# Fitting an antibody to a helical face of a phage associated protein

How do you hold on to a surface that is oily in the middle and charged around the edge? Our target, a phage associated protein, poses that problem: its helices display aromatic and aliphatic side chains among acids and bases. A binder has to cover the former without stranding the latter away from water.

Here is the target: MNYIHFFSVELPDFMARNNQVAQTLGFGSERYWFWTVDAIAEICKKYHDDELVVKQFGLLFEWLEKQAEGVAQ

And here is the starting antibody Fv: VH: EVQLVQSGAEVKKPGESLKISCKGSGYDFTKHAIAWVRQMPGKGLEWMGMIFPDDSETRYSPSFQGQVTISADKSITTAYLQWSSLKASDTAMYYCARLDFGTTEGLAYWGQGTLVTVSS VL: DIVMTQTPLSSPVTLGQPASISCRSSQSMLSLLLPRGISWLQQRPGQPPRLLIYKASNRASGVPDRFSGSGAGTDFTLKISRVEAEDVGVYYCMQTLQLPVTFGGGTKVEIK

Predicted starting complex, target first:
């Protein structure tokens, strides 16, 4: 298990890609959410559904959803 | 108001081709996916696949990959489901539905259904 | 693929009495996110499906408050507090968290 790599490389890389996709597809759009859920699922699979990895993405997804609600309003 | 209106019932013979349609209105057709759902007589619901009409990106359920073609023409806000060679086992009701992934997740808007009957 | 298992297959109910339908997901890997993708559909005889509940517990527009959804993890429940004649039909749970979209096998609610 390599949690240092997950938090120092994998997670920052996901956030960078998420920001780029948000700019390209529009933050909170249907295509943005499709990409985001798909990307999270792939990373969780890569880490064999490690409990810490899954919970970290659960928190991030919840936060992203709240940000999108604020923008849509 | 969001509406999905499907083409009428079809009676076909095995081996014939078929293309049924689903016309969306009341929303920006290019910003939402359209899914196709099969319901065989007396059976439950099966997700066949979906399309994003803006660039025609499609995703198929593994059970339907290679069996049907999903397409869209965004200029007339219409999605399509088509078979190149129908089988008797394709007899079913076919629904289109708008598939959302974000704030209103799921299949909130459904077409009225298209009954396809394939018999010799 | 996420398998959705519904029970019971049939729920005959006396008018005015409650009904309860259970749905269990086979997948636990994204269980904290799963409720966000859980919906319940109603299909009345001869009609297309209709969304009742989305995100496990939110009633769709126009759905009476006698319908409620709950659940967490992999276990979800749809309840009808007082069944009315118009509630006859088949109810499906479904998940849209991961492709392919998958449905429960359906529960037929009928008046005995």
């Amino acid at each position: 298990m390599n949690y240092i790599h997950f938090f120092s490389v994998e997670l920052p890389d996901f956030m960078a890609r998420n920001n780029q996709v948000a700019q390209t597809l529009g933050f909170g759009s249907e295509r943005y959410w499709f990409w985001t859920v798909d990307a999270i699922a792939e990373i969780c699979k890569k880490y064999h559904d490690d409990e810490l990895v899954v919970k970290q993405f659960g928190l991030l997804f919840e936060w992203l959803e709240k940000q999108a609600e604020g923008v849509a309003q | 108001e969001v509406q999905l209106v499907q083409s009428g019932a079809e009676v076909k013979k095995p081996g014939e081709s078929l293309k049924i349609s689903c016309k969306g209105s009341g929303y920006d057709f290019t910003k939402h996916a359209i899914a196709w759902v099969r319901q065989m007589p007396g059976k439950g619901l099966e997700w066949m696949g979906m399309i994003f009409p803006d660039d025609s990106e499609t995703r198929y359920s593994p059970s339907f990959q290679g069996q049907v073609t999903i397409s869209a023409d965004k200029s007339i806000t219409t999605a399509y489901l088509q078979w190149s060679s129908l089988k008797a086992s394709d007899t079913a009701m076919y629904y289109c539905a708008r598939l959302d992934f974000g704030t209103t997740e799921g299949l909130a808007y459904w077409g009225q259904g298209t009954l396809v009957t394939v018999s010799s | 693929d996420i398998v959705m298992t519904q029970t019971p297959l049939s729920s005959p109910v006396t008018l005015g009495q409650p009904a309860s339908i259970s749905c269990r997901s086979s997948q636990s890997m994204l269980s904290l996110l799963l409720p966000r993708g859980i919906s319940w559909l109603q299909q009345r005889p001869g009609q297309p499906p209709r969304l009742l509940i989305y995100k496990a517990s939110n009633r769709a527009s126009g759905v009476p408050d006698r319908f409620s959804g709950s659940g967490a993890g992999t276990d979800f429940t749809l309840k009808i507090s007082r069944v009315e004649a118009e509630d006859v039909g088949v109810y499906y749970c479904m998940q849209t968290l991961q492709l392919p979209v998958t449905f429960g096998g359906g529960t037929k609610v009928e008046i005995k």

Numbering runs sequentially along each chain. Antibody residues are labelled heavy or light, and all others belong to the target. Every structure and effect on binding here is a computed, presumably reasonable guess, and none is measured.

## 1. Heavy 54 and light 97

We change heavy aspartate 54 to glutamate and light leucine 97 to isoleucine. The aspartate forms a salt bridge with target Arg31, and the leucine grazes Val37. It would seem that the pair leaves predicted affinity about where it was. Isoleucine still grazes Val37, while glutamate finds no steady partner, so that bridge may be dispensable here.

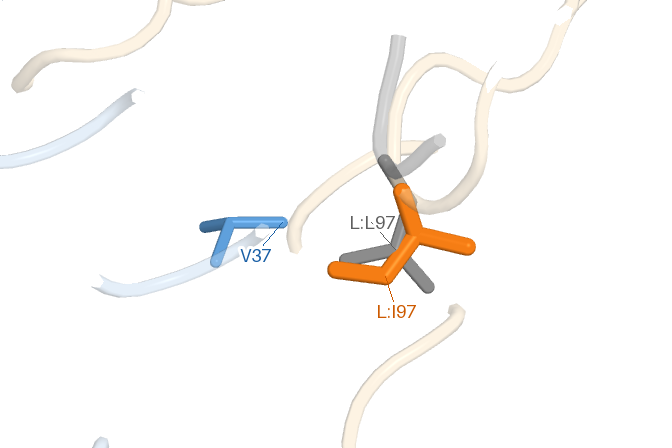
Light leucine 97 to isoleucine beside Val37, with the old side chain gray, the new one orange and the target blue. Each close-up shows one of several predicted models, with close polar atoms joined by dashes; the text counts only contacts that most of the models share.

## 2. Light 97 and 99

Next come light leucine 97 to alanine and light leucine 99 to glycine. The first leucine brushes Val37, and the second rests on Phe34. Under these replacements, the interface is expected to weaken. Alanine still brushes Val37, but glycine lets go of Phe34, and heavy Gly102 loses its backbone hydrogen bond to Glu30. Uncovering the ring may contribute.

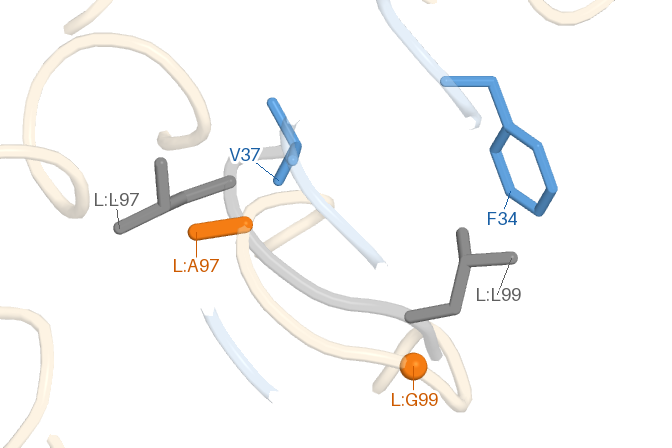
Light leucine 97 to alanine and leucine 99 to glycine, with target Phe34 and Val37.

## 3. Light 30

Now we change light leucine 30, which lies against Ala41 and Cys44, to isoleucine. The replacement is roughly binding-neutral in the prediction. Isoleucine keeps Cys44 and gives up Ala41, suggesting some tolerance of shape.

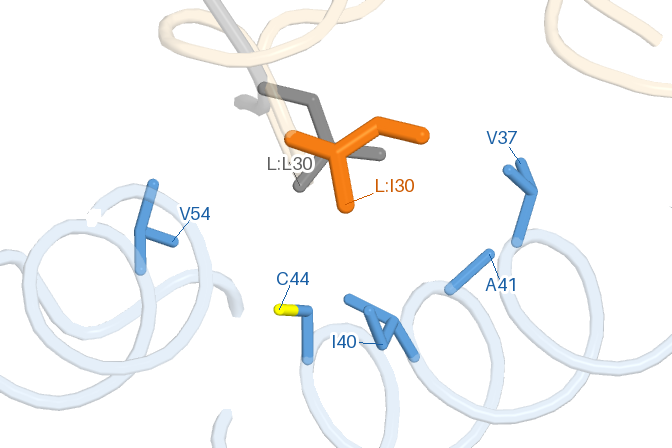
Light leucine 30 to isoleucine, near target Ala41 and Cys44.

## 4. Heavy 32

Heavy histidine 32, which leans on Glu30, goes to serine. Grafting this onto the best design so far, still the starting one, leaves its modelled grip essentially unchanged. Serine hardly reaches Glu30, so the histidine contact probably adds little.

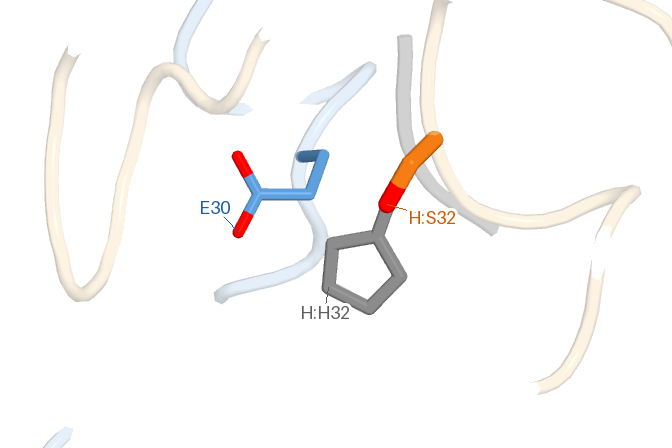
Heavy histidine 32 to serine, beside target Glu30.

## 5. Heavy 52

In CDR-H2 we change heavy phenylalanine 52, whose ring meets Arg31 and Phe34, to tyrosine. It would seem that one added hydroxyl leaves predicted affinity far higher, and we carry it forward.

Tyrosine keeps only Arg31. Elsewhere, light Gln98 now settles against Val37 and hydrogen-bonds to Asp38, while heavy Arg59 leaves Phe34 and the backbones of heavy Phe101 and Gly102 release Glu30. Perhaps the more polar ring suits its charged neighbour and lets the antibody seat differently, though these contacts do not explain so large a gain.

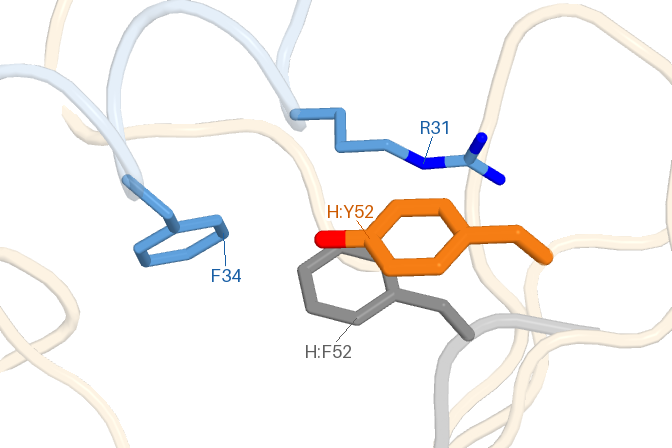
Heavy phenylalanine 52 to tyrosine, with target Arg31 and Phe34.

## 6. Light 97

Light leucine 97, now nestled against Val37, goes to valine. Under this replacement, the computed interface becomes weaker. Valine still meets Val37, but light Leu32 loses Val54 and Lys55. The shorter side chain may support the neighbouring CDR-L1 loop less well.

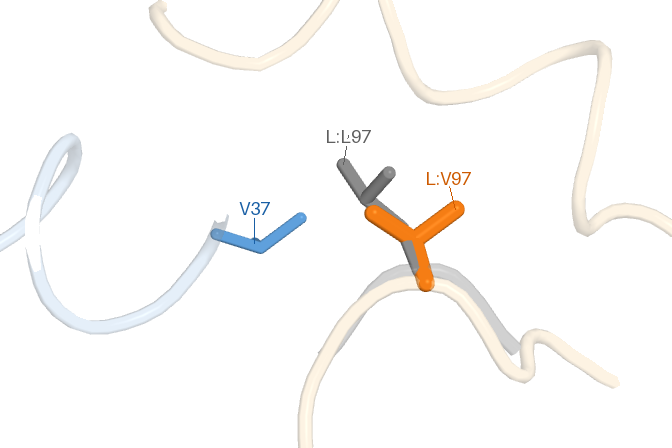
Light leucine 97 to valine, beside target Val37.

## 7. Light 33

We change light leucine 33, which touches Phe61, to isoleucine. This is predicted to be about binding-neutral, so leucine stays. Isoleucine reaches Ile40 as well as Phe61, and either isomer apparently serves this oily patch.

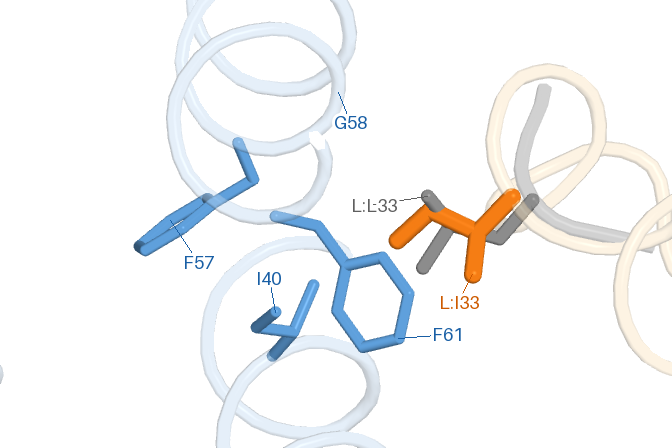
Light leucine 33 to isoleucine, near target Ile40 and Phe61.

## 8. Light 99

Light leucine 99, sitting on Phe34, goes to tryptophan. Grafting it onto the best design so far loosens the modelled grip. Tryptophan keeps Phe34, and light Lys55 gains a salt bridge to Glu69, but light Gln98 loses its hydrogen bond to Asp38. The bulky ring plausibly disturbs its neighbour.

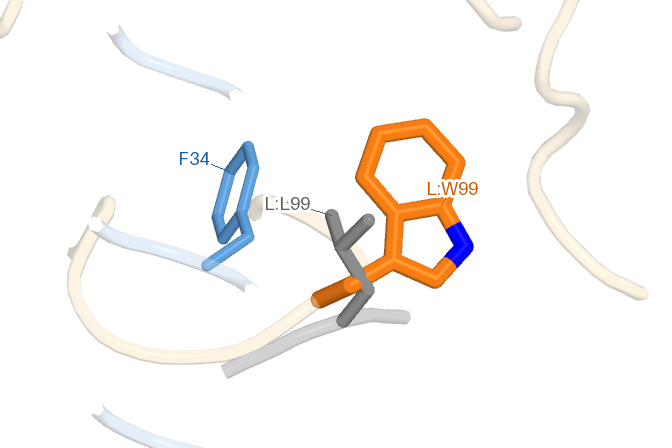
Light leucine 99 to tryptophan, beside target Phe34.

## 9. Heavy 100

Here we change heavy aspartate 100, close to the similarly negative Glu30, to arginine. Reversing the charge would seem to leave predicted affinity much where it was. Arginine scarcely touches Glu30 and forms no salt bridge. Water may already soften the original repulsion, and the aspartate stays.

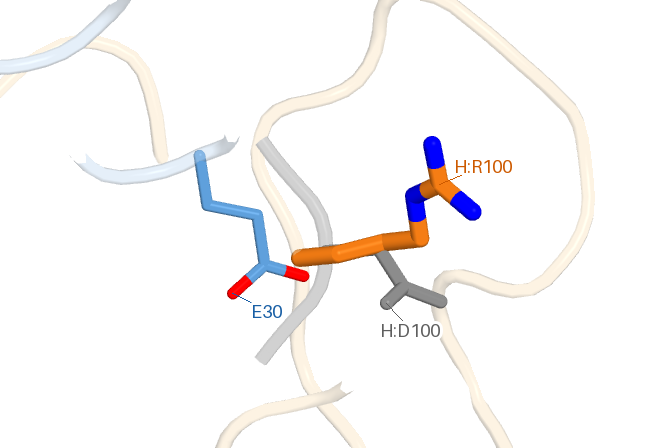
Heavy aspartate 100 to arginine, beside target Glu30.

## 10. Light 29 and 32

This variant combines light methionine 29 to serine with light leucine 32 to glutamate. Methionine spreads across Ala41, Cys44, Lys45 and Asp49, while leucine touches Val54 and target Lys55. Under the pair, the interface is predicted to become stronger, and both are carried forward.

Serine hydrogen-bonds to Asp49, as light Ser28 now does too. Glutamate preserves leucine's contacts and adds a salt bridge to target Lys55. Polar partners appear to suit this charged rim, though we cannot divide the credit.

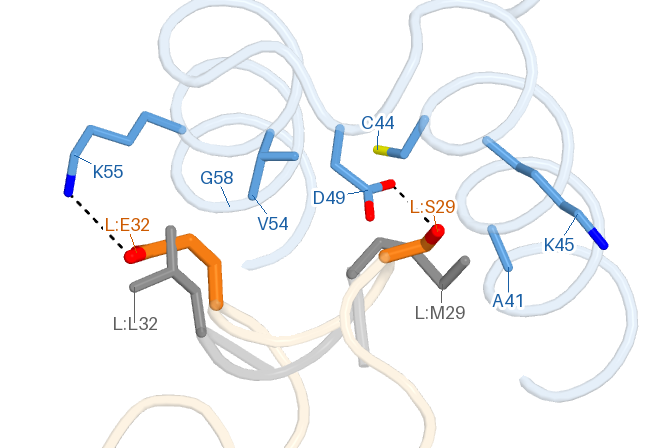
Light methionine 29 to serine and leucine 32 to glutamate, near target Asp49, Val54 and Lys55.

## 11. Heavy 55 and light 98

Consider heavy aspartate 55 to tyrosine with light glutamine 98 to tryptophan. The aspartate pairs with Arg31, and the glutamine touches Val37 and hydrogen-bonds to Asp38. Together they are a large predicted loss for binding.

Tryptophan still bonds to Asp38 but trades Val37 for Ala41. Tyrosine lies against Arg31 without a charge to offer, and heavy Asp54 loses its bridge too. Weaker pairing with Arg31 is a likely contributor, which a new bridge from light Arg36 to Glu62 does not appear to offset.

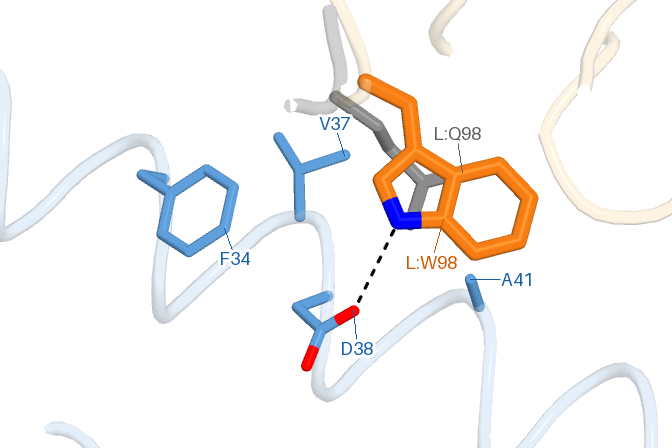
Light glutamine 98 to tryptophan, near target Val37, Asp38 and Ala41.

## 12. Light 97

We change light leucine 97, against Val37, to arginine. Grafted onto the best design so far, it loosens the predicted grip. Arginine keeps Val37, reaches Phe61 and bridges to Glu65, yet light Arg36 loses Phe61 and heavy Phe101 loses Val37. Its new contacts probably come at its neighbours' expense.

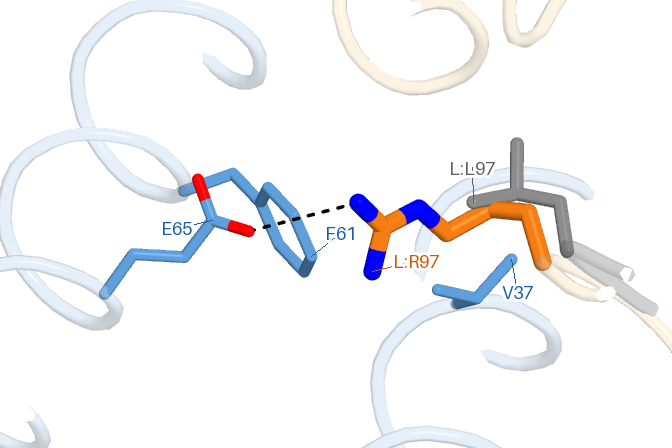
Light leucine 97 to arginine, with target Val37, Phe61 and Glu65.

## 13. Heavy 55 and light 29

Now take heavy aspartate 55 to glutamine and light serine 29 to tryptophan, at positions paired with Arg31 and Asp49 respectively. It would seem that these leave computed affinity lower. Glutamine makes no lasting contact, and tryptophan covers Ala41, Cys44 and Asp49 without serine's hydrogen bond. Either missing polar interaction could be responsible.

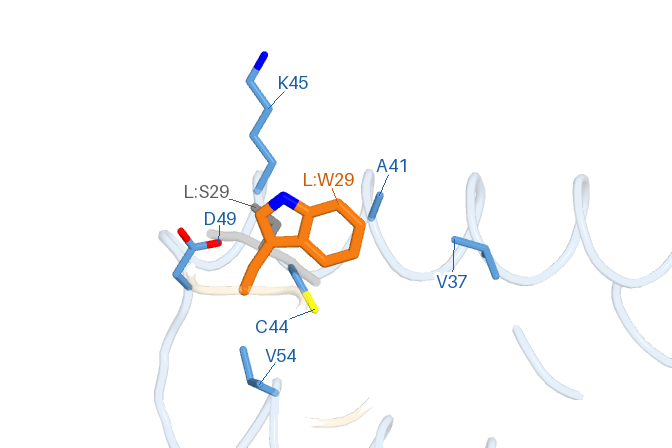
Light serine 29 to tryptophan, near target Ala41, Cys44 and Asp49.

## 14. Heavy 54 and light 96

We change heavy aspartate 54, bridged to Arg31, to tyrosine, and light threonine 96, skimming Phe34, to phenylalanine. Under these replacements, the interface is expected to become weaker. Each ring only skims the old partner. Since the glutamate variant loses the same bridge without apparent cost, poorly accommodated bulk may matter more.

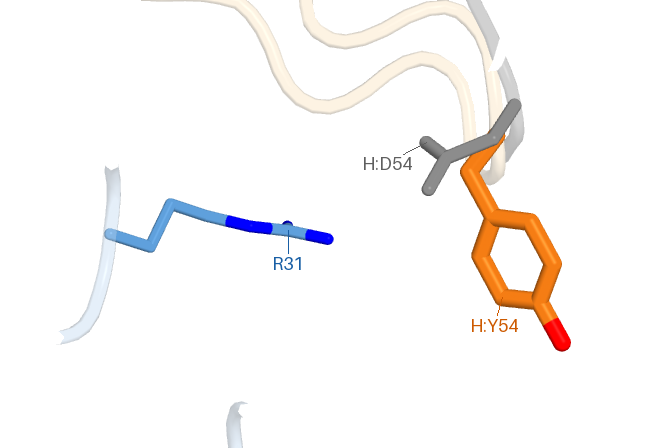
Heavy aspartate 54 to tyrosine, beside target Arg31.

## 15. Light 29 and 36

Here we have light serine 29 to methionine and light arginine 36 to asparagine. Serine bonds to Asp49, while arginine lies along Phe61 and pairs with Glu65. The combination is a large loss for modelled binding.

The antibody shifts on the target. Methionine has no stable partner, asparagine merely grazes Val37, and heavy Phe101 leaves Trp33 and Val37. Because earlier designs accommodate this methionine, suspicion falls on losing the arginine, though it is not tested alone.

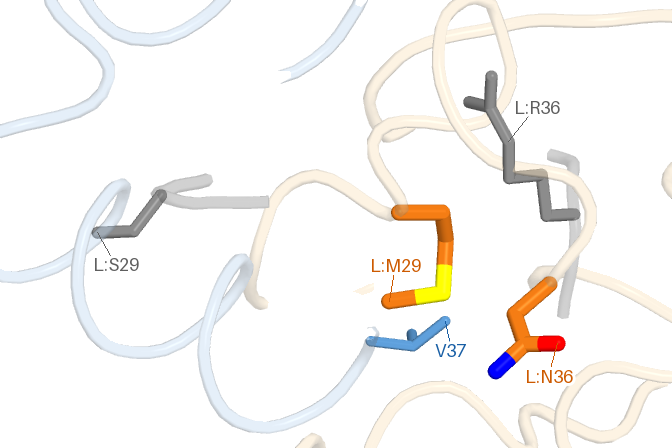
Light arginine 36 to asparagine and serine 29 to methionine, with target Val37 and the old binder laid onto the new pose.

## 16. Light 30 and 33

We combine light leucine 30 to isoleucine with light leucine 33 to aspartate. The first leucine covers Val37 and Ala41, the second Ile40 and Phe61. Grafting both onto the best design so far greatly loosens its predicted grip.

Isoleucine keeps only Val37, and aspartate only Phe61. Heavy Asp54 and light Ser28 also lose their polar links. This isoleucine is tolerated in the starting design, so the likelier cause is a charge pressed against a hydrophobic patch.

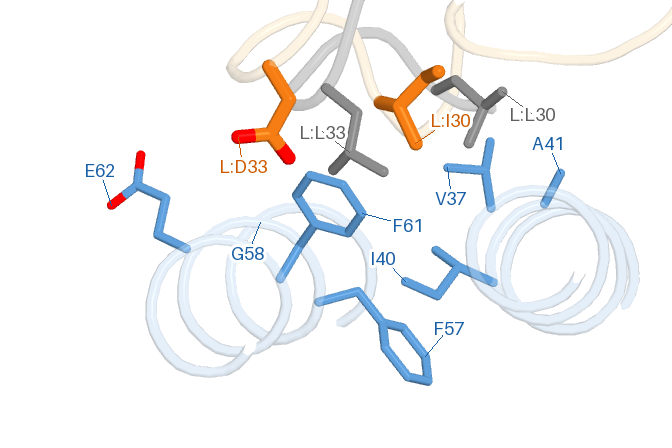
Light leucine 33 to aspartate and leucine 30 to isoleucine, near target Val37, Ile40, Ala41 and Phe61.

## What this target wants

The best design overall carries heavy phenylalanine 52 to tyrosine, light methionine 29 to serine and light leucine 32 to glutamate. It is predicted to bind far better than the start, with a confidently modelled interface.

Its sequence is: VH: EVQLVQSGAEVKKPGESLKISCKGSGYDFTKHAIAWVRQMPGKGLEWMGMIYPDDSETRYSPSFQGQVTISADKSITTAYLQWSSLKASDTAMYYCARLDFGTTEGLAYWGQGTLVTVSS VL: DIVMTQTPLSSPVTLGQPASISCRSSQSSLSELLPRGISWLQQRPGQPPRLLIYKASNRASGVPDRFSGSGAGTDFTLKISRVEAEDVGVYYCMQTLQLPVTFGGGTKVEIK

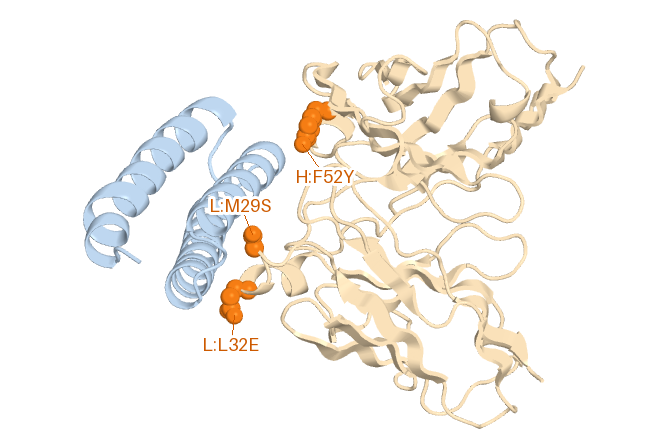
The final complex, with the target pale blue, the binder pale orange and side chains that differ from the start as orange spheres.

In the middle of the site, the predictions favor hydrophobic cover: heavy Phe101 over Trp33, Phe34 and Val37, and leucine-sized side chains at light 30, 33, 97 and 99. Around it they favor matched polar partners. Arg31 takes heavy Tyr52 and the acids at heavy 54, 55 and 57. Asp38 takes light Gln98, Asp49 takes light Ser28 and Ser29, target Lys55 takes light Glu32, and Glu65 takes light Arg36.

They disfavor variants that put charge at light 33 or 97, shrink the CDR-L3 leucines, remove light Arg36 or heavy Asp55, or substitute large rings for smaller side chains. A new contact seems worth having only when it outweighs what the neighbours give up.